Sequence edits at the interface of a minibinder with a PTS EIIA type-4 protein

The starting design was a helical minibinder of 65 residues, modelled against a PTS EIIA type-4 domain-containing protein from Lactobacillales.

Target sequence: MRKIILASHHNLALGMKDTLEYIIPTVGDITAVAAYTTNVPVNEEIDAALADVTEEDEAIIFTDLLGGSVNQNFTKYLSQPNIHLVAGMNLPVIMSCLLPLGDAAIEPEQLRAAIQEGQQQIVYVNDYLAQQTIDEDDE

Starting binder sequence: MTKKELKEQKRRFKQLIKILRKGIKKGMKNFDENAYIIFSVLNPNESKKMSRKKILKLIKKELAK

This is the structural model for those sequences.
Amino acid sequence: MRKIILASHHNLALGMKDTLEYIIPTVGDITAVAAYTTNVPVNEEIDAALADVTEEDEAIIFTDLLGGSVNQNFTKYLSQPNIHLVAGMNLPVIMSCLLPLGDAAIEPEQLRAAIQEGQQQIVYVNDYLAQQTIDEDDE
Amino acid sequence: MTKKELKEQKRRFKQLIKILRKGIKKGMKNFDENAYIIFSVLNPNESKKMSRKKILKLIKKELAK
């Protein structure tokens, strides 16, 4: 089993989950942790999100801010090779990481490449459009 | 474009079509927009070089098979 977890300060993870399910209805179950929206401590919410993940399962986790409390609370699980943690999430990075996945276990090198591809979608669009290279051979 | 790059491009396009066929069965909404977005994520280099109209034409042609 592969568990997808989105975790954020406040409601960001809920919005990301809703948007991903709209664009990609086959994306599967997404667990969203919207930290600091209730009185439940963030460490308890994060532990609960991983409670059903065994060593025979996988988890891929996307967090909002590298080094923030949400991200840091997941780091204790990284001694387990079936747990993959990504910080600085946005829709392009999440989609790039999830869409190519088949049934095989996540390969770290594939994940690193997917992150790099998703990062390329963060652009100053004014420059991007000035340098657009669609030409007449684009038939 | 190298032989390796073309092979990977074809693989990603087949993967895209598989995702879209499943999405249609699950009632995917706003099909043209969401299919284009998924194409752009799976094929970032091609999305820079091809118009949205051309991309959607290719997708719909393959889905009709």

The binder's second helix laid I37, I38, V41 and L42 across a largely hydrophobic target surface formed by I23, I24, M95, S96, L99 and P100. On one side, binder N34 hydrogen-bonded to the backbone of target Y22, while binder K26 and M28 rested against the target loop around P25. On the other, binder R12 formed a salt bridge with target E117, and binder Q15 hydrogen-bonded to the backbone of target L99 and P100. Binder S51 and K54 reached D138 near the target's C-terminus.

Each variant was made from, and compared with, the best binder so far, termed the parent sequence. All structures and effects described here were computed, and none was confirmed by experiment.

1. The edits K26->A and N34->S were together predicted to be neutral, leaving the parent sequence unchanged. Alanine gave up most of the lysine's contact with target P25 and T26. Serine stayed against target I23 and hydrogen-bonded to its backbone instead of that of target Y22, whose side chain or backbone now met binder N30. Small residues thus seemed tolerable at both positions.

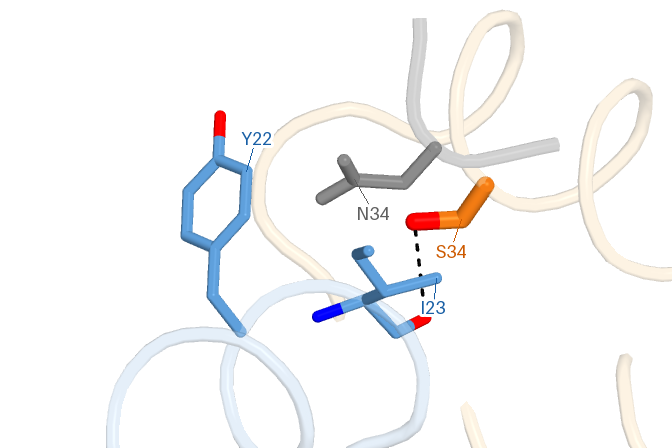
Binder edit N34->S beside target Y22 and I23, with the old side chain in gray, the new one in orange and target residues in blue. These views use one predicted model apiece and draw its polar contacts as dashes; a bond that most other predictions lack is treated as absent in the text.

2. For R12->H with K26->Y, both in the first helix, the predicted effect was strongly negative, and the binder could not be placed reliably. Histidine, shorter and mostly uncharged, would be a poor substitute in the salt bridge with target E117, and tyrosine may have crowded target P25 and T26. Either edit could have been responsible.

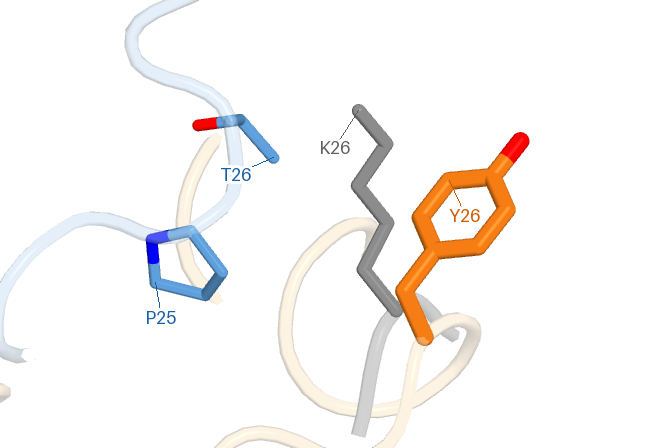
Binder edit K26->Y, laid onto the parent's pose, with target P25 and T26.

3. Combining K22->Q with L42->W left the binder about as likely to bind, by the model, and neither edit was kept. Glutamine, like lysine, only grazed target T26. Tryptophan preserved the leucine's packing against target L99 and P100, although binder Q15 lost its hold on P100 and binder V41 parted from L99. The larger ring may have compensated for the contacts its neighbours gave up.

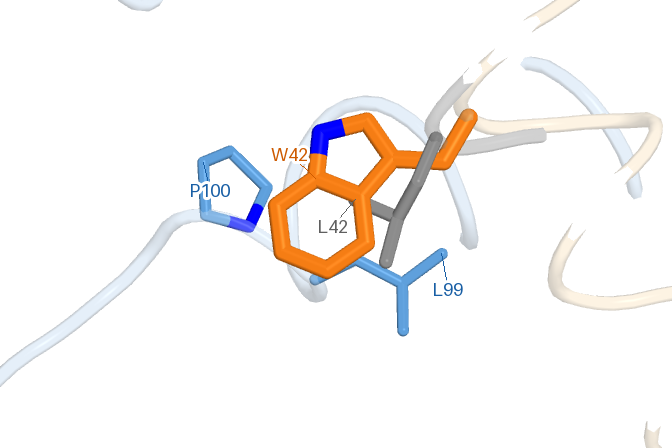
Binder edit L42->W next to target L99 and P100.

4. The single edit S47->A, in the third helix, had no appreciable predicted effect and was not adopted. Neither serine nor alanine made a lasting contact with the target, so removing the hydroxyl cost no interaction across the interface.

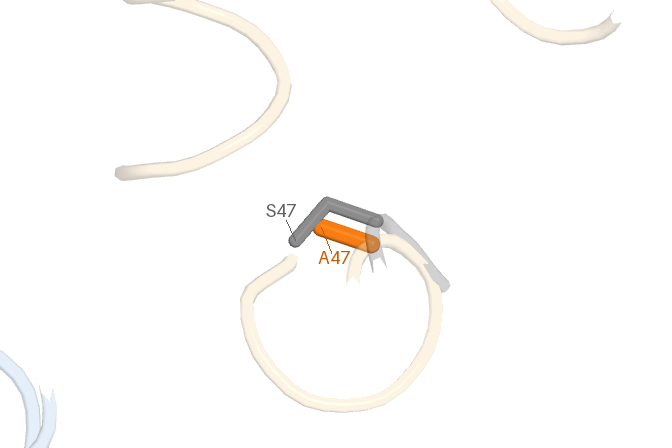
Binder edit S47->A, with no target residue near enough to be drawn.

5. A variant carrying G23->S and N34->Y was predicted to be deleterious, and its position on the target was uncertain. The binder's glycine had lain just within reach of target P25 and T26, where there may have been little room for a side chain. An aromatic ring at binder position 34 may also have fitted poorly where asparagine had met the backbone of target Y22.

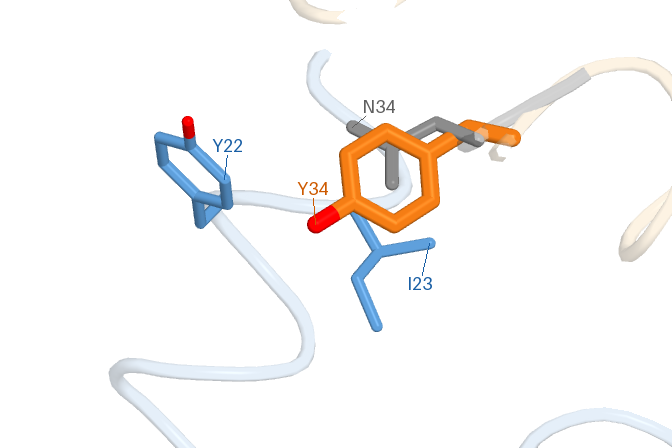
Binder edit N34->Y with target Y22 and I23.

6. With K26->I and I38->P, the binder was much less likely to bind, by the model, and no dependable complex emerged. Binder I38 had packed against target I24 and L99 from within the second helix. Proline lacks the amide hydrogen needed for helical hydrogen bonding, making distortion of that helix a plausible cause, though the edit at position 26 may have contributed.

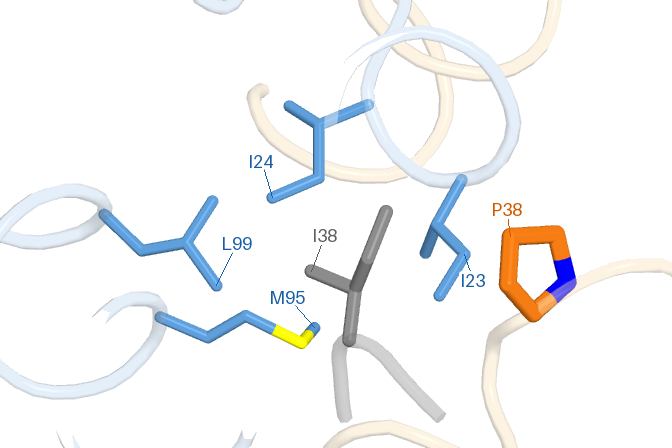
Binder edit I38->P, superimposed on the parent's pose, among target I23, I24, M95 and L99.

7. The predicted effect of I38->L with K48->A was negative, and the binding arrangement was left unresolved. Binder K48, in the third helix, had only brushed target Y128 and Q132, which makes position 38 the likelier source. Leucine is similarly hydrophobic to isoleucine but branches differently, so the surface at target I24 and L99 may be sensitive to shape.

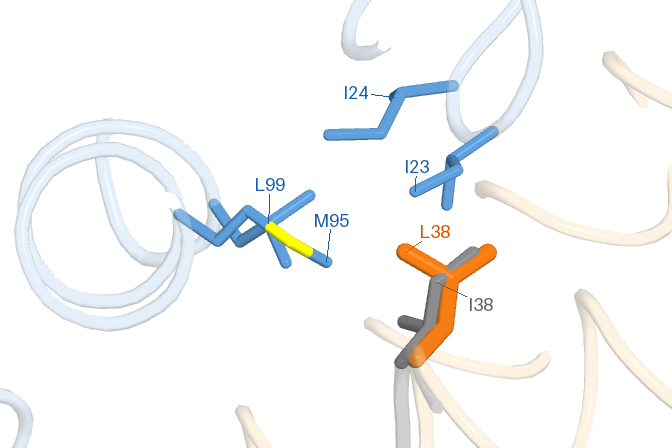
Binder edit I38->L among target I23, I24, M95 and L99.

8. Introducing M28->F and V41->Y was predicted to be neutral, and the parent sequence stood. Phenylalanine took over the methionine's contact with target P25. Tyrosine remained on target M95 but exchanged S96 and L99 for P92 and Q121. Elsewhere, binder Q15 gained a hydrogen bond to the backbone of target L101, and binder K29 met target Y22. These new contacts brought no net advantage.

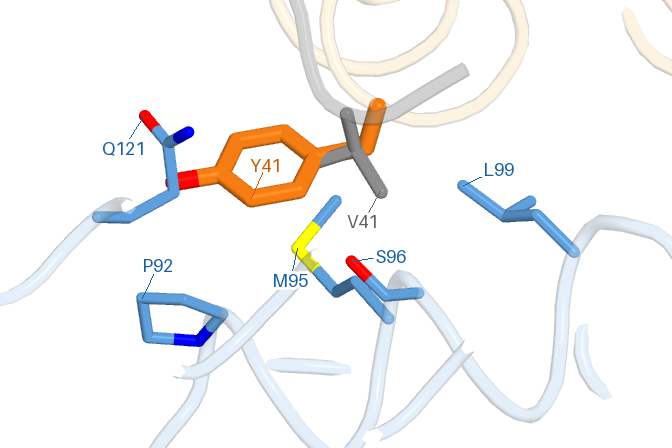
Binder edit V41->Y with target P92, M95, S96, L99 and Q121.

9. The pair K22->E and N30->D was predicted to be strongly beneficial, and this variant became the parent sequence. In the binder loop, N30 had scarcely reached target Y22, whereas aspartate packed against it and formed a hydrogen bond, consistent with a carboxylate being a good acceptor for a tyrosine hydroxyl. Binder N34 also gained packing on that tyrosine, and binder R11 hydrogen-bonded to the backbone of target P100 as binder Q15 released it. Binder E22 remained marginal to target T26. The contacts point to D30, but neither edit was tested alone, and both reduced the binder's considerable positive charge.

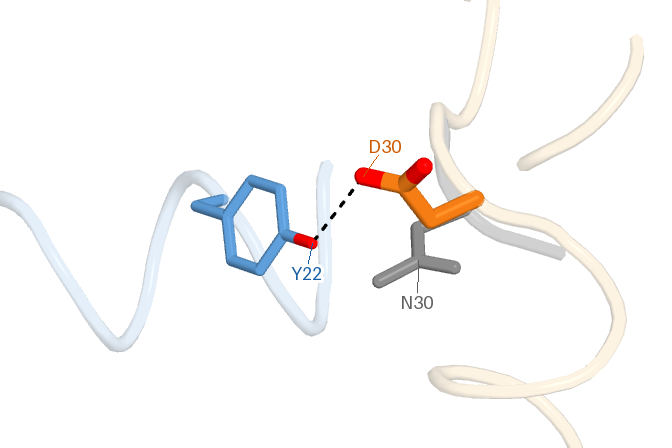
Binder edit N30->D beside target Y22.

10. Applied to the new parent, V41->A and M50->H had a negative predicted effect. Alanine still touched target M95 but no longer reached S96 or L99, and the bond from binder R11 to target P100 disappeared. The histidine, in a binder loop, added a hydrogen bond to target D135, which apparently could not make up for the thinner packing at the centre of the interface.

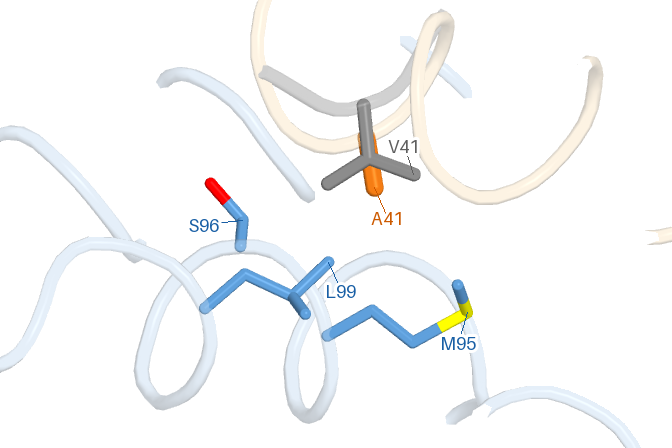
Binder edit V41->A facing target M95, S96 and L99.

11. The variant with K29->Y and I37->Y was far less likely to bind, by the model. Binder position 29 stayed at the fringe of target Y22, while tyrosine at 37 kept target M95 but lost I23. The binder shifted, bringing its I19 onto target I24 and T26 and its E22 onto target P25, at the expense of its R12 salt bridge and K26 packing. The ring at position 37 was probably too large for the original arrangement.

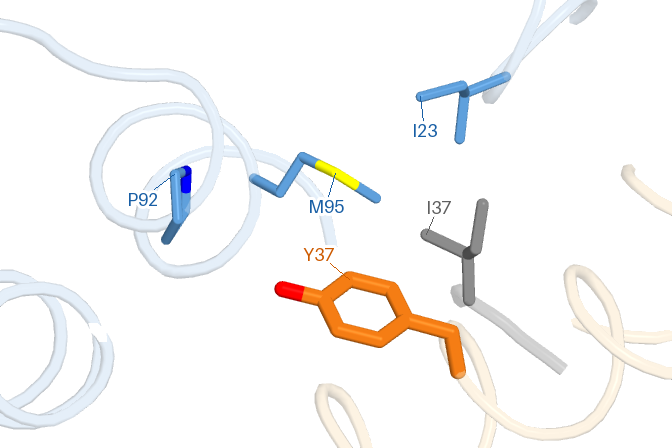
Binder edit I37->Y with target I23, P92 and M95.

12. Together, I19->M and N34->F were predicted to be highly deleterious, with no trustworthy placement of the binder. In the parent, binder I19 had touched target L99 from the first helix, and binder N34 had lain against target Y22 and I23. As in variant 5, the result suggested limited room for a ring at position 34, although a second edit was present each time.

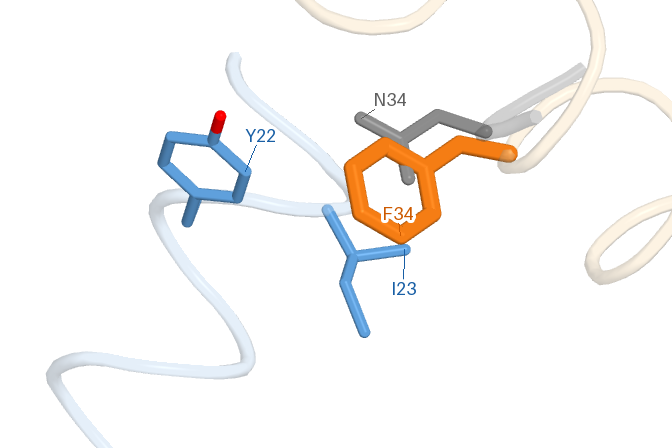
Binder edit N34->F next to target Y22 and I23.

13. For Q15->Y with M28->L, the predicted effect was negative. Tyrosine retained a hydrogen bond to the backbone of target L99 and added packing on target L99 and G102, while leucine maintained the contact with target P25. Binder R11, however, lost its bond to target P100, as in variant 10. That loss may have outweighed the extra packing.

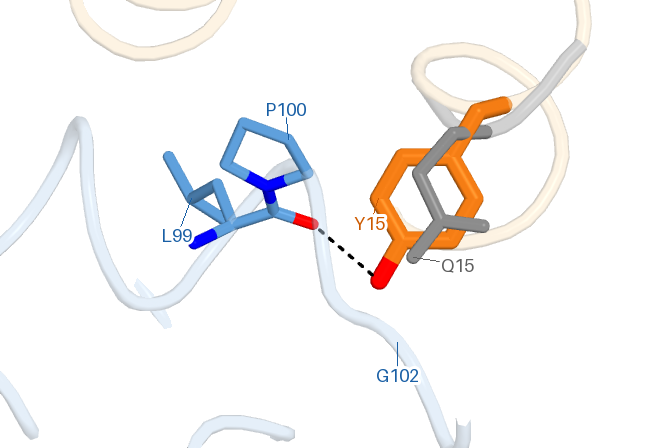
Binder edit Q15->Y with target L99, P100 and G102.

14. On its own, K26->W had a strongly negative predicted effect and left the binder without a well-defined position. The flexible lysine had lain along target P25 and T26, where a bulky, rigid indole presumably could not fit. Since alanine had been tolerated in variant 1, excess bulk was a better explanation than loss of charge.

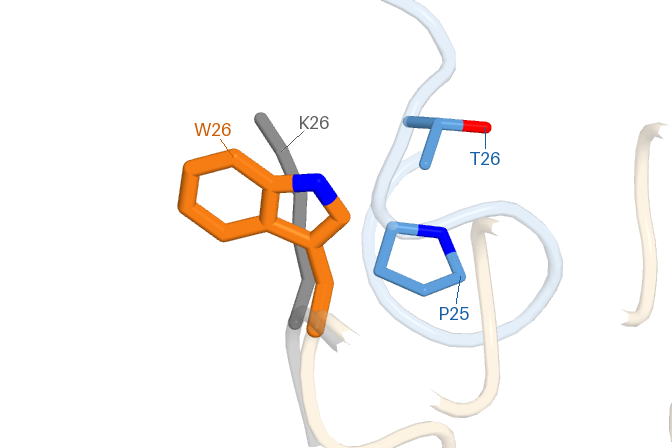
Binder edit K26->W beside target P25 and T26.

15. The edit S47->A, made this time on the parent containing E22 and D30, was predicted to be beneficial and was carried forward. Again, neither residue engaged the target steadily, so the contacts did not explain the gain. Alanine favors helices and may have steadied the third helix, but its neutrality in variant 4 suggests that any such benefit depended on the surrounding sequence.

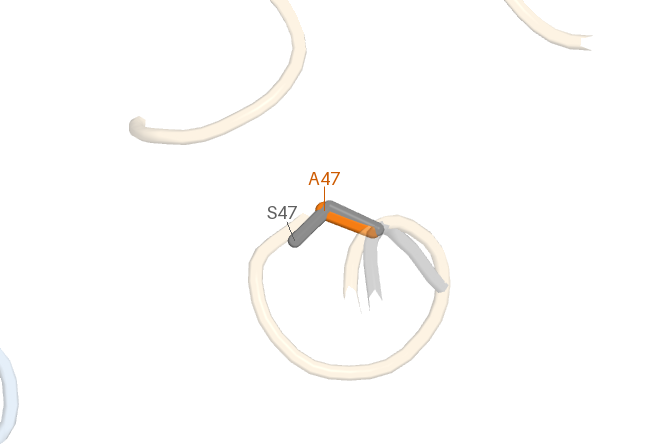
Binder edit S47->A, with no target residue within drawing distance.

16. Pairing E22->L with I37->W made the binder much less likely to bind, by the model, and its orientation could not be established. Binder E22 had only skimmed target T26, whereas binder I37 had been seated on target I23 and M95. Crowding at position 37 would agree with variant 11, though removal of the glutamate's charge could also have mattered.

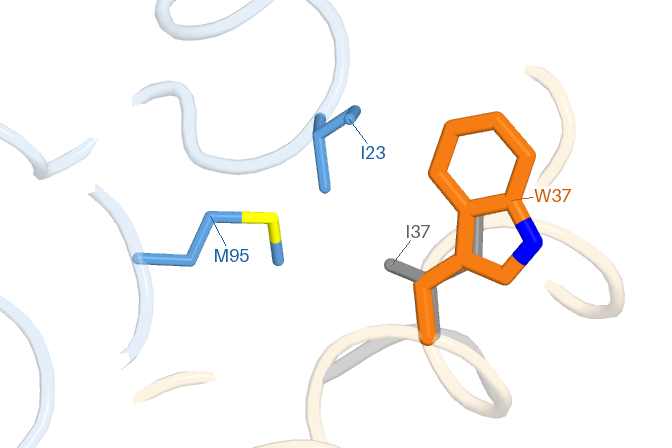
Binder edit I37->W against target I23 and M95.

17. The predicted effect of N43->L with E46->L was positive, and both edits entered the parent sequence. Position 43, in the loop after the second helix, and position 46, in the third helix, had no persistent target contact before or after. The leucines may have improved packing within the binder, but the interface offered no explanation and their contributions were not separated.

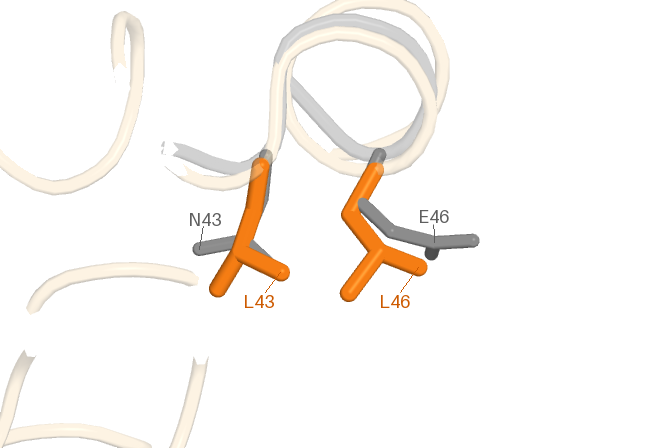
Binder edits N43->L and E46->L, with no target residue close enough to appear.

18. The edits I19->V and K54->E were predicted to be neutral and were not retained. In this parent, binder I19 only lightly touched target I24, T26 and L99, and valine did the same. Binder K54, in the fourth helix, no longer held target D138, and glutamate found no steady partner either, which may explain why reversing the charge mattered so little.

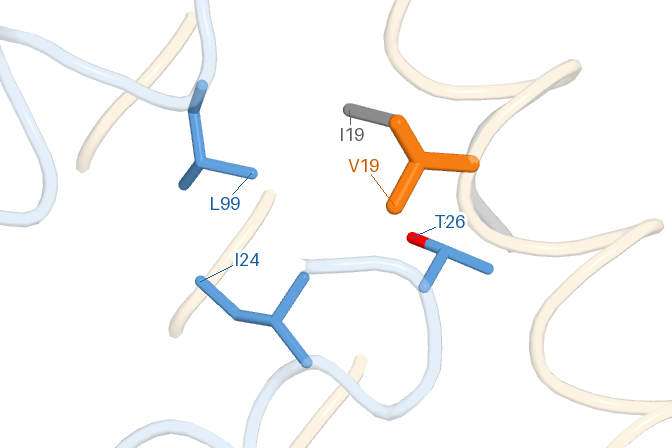
Binder edit I19->V near target I24, T26 and L99.

The best design overall was variant 17, which combined K22->E, N30->D, N43->L, E46->L and S47->A. By the model, it was far more likely to bind than the starting design, and its interface was predicted with confidence.

Final binder sequence: MTKKELKEQKRRFKQLIKILREGIKKGMKDFDENAYIIFSVLLPNLAKKMSRKKILKLIKKELAK

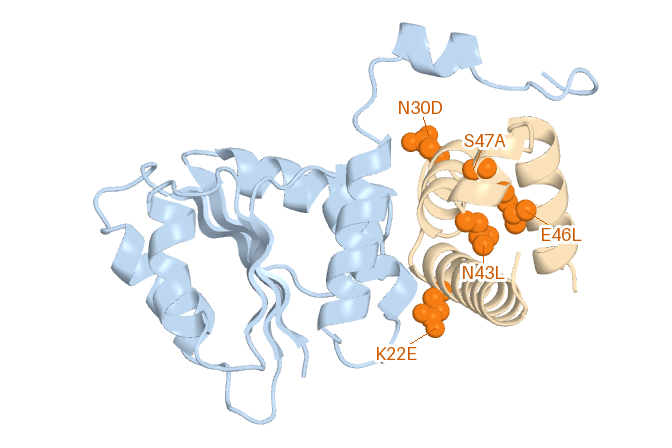
The whole final complex, with the target in pale blue, the binder in pale orange and side chains that differ from the start as orange spheres.

For this target, the predictions favored a hydrophobic helix face, with binder I37, I38, V41 and L42 covering target I23, I24, M95, L99 and P100. Isoleucine appeared best suited to positions 37 and 38. Position 41 seemed to need more than alanine, and both 41 and 42 accepted an aromatic residue without benefit. Around this core, the favored design placed polar groups against specific partners: binder D30 at target Y22, binder R12 at target E117, and binder R11 and Q15 at the target backbone of P100 and L99. The aspartate arrived together with E22, so the evidence supports keeping both. Away from the interface, the predictions also favored binder L43, L46 and A47.

The predictions argued against bulk beside the target segment from Y22 to T26, preferring lysine or alanine at binder position 26 and a small polar residue at 34. Tryptophan at 26 was the clearest case to avoid. Aromatic residues at 34 or 37, proline or leucine at 38, and alanine at 41 were also disfavored, although each was seen only alongside another edit.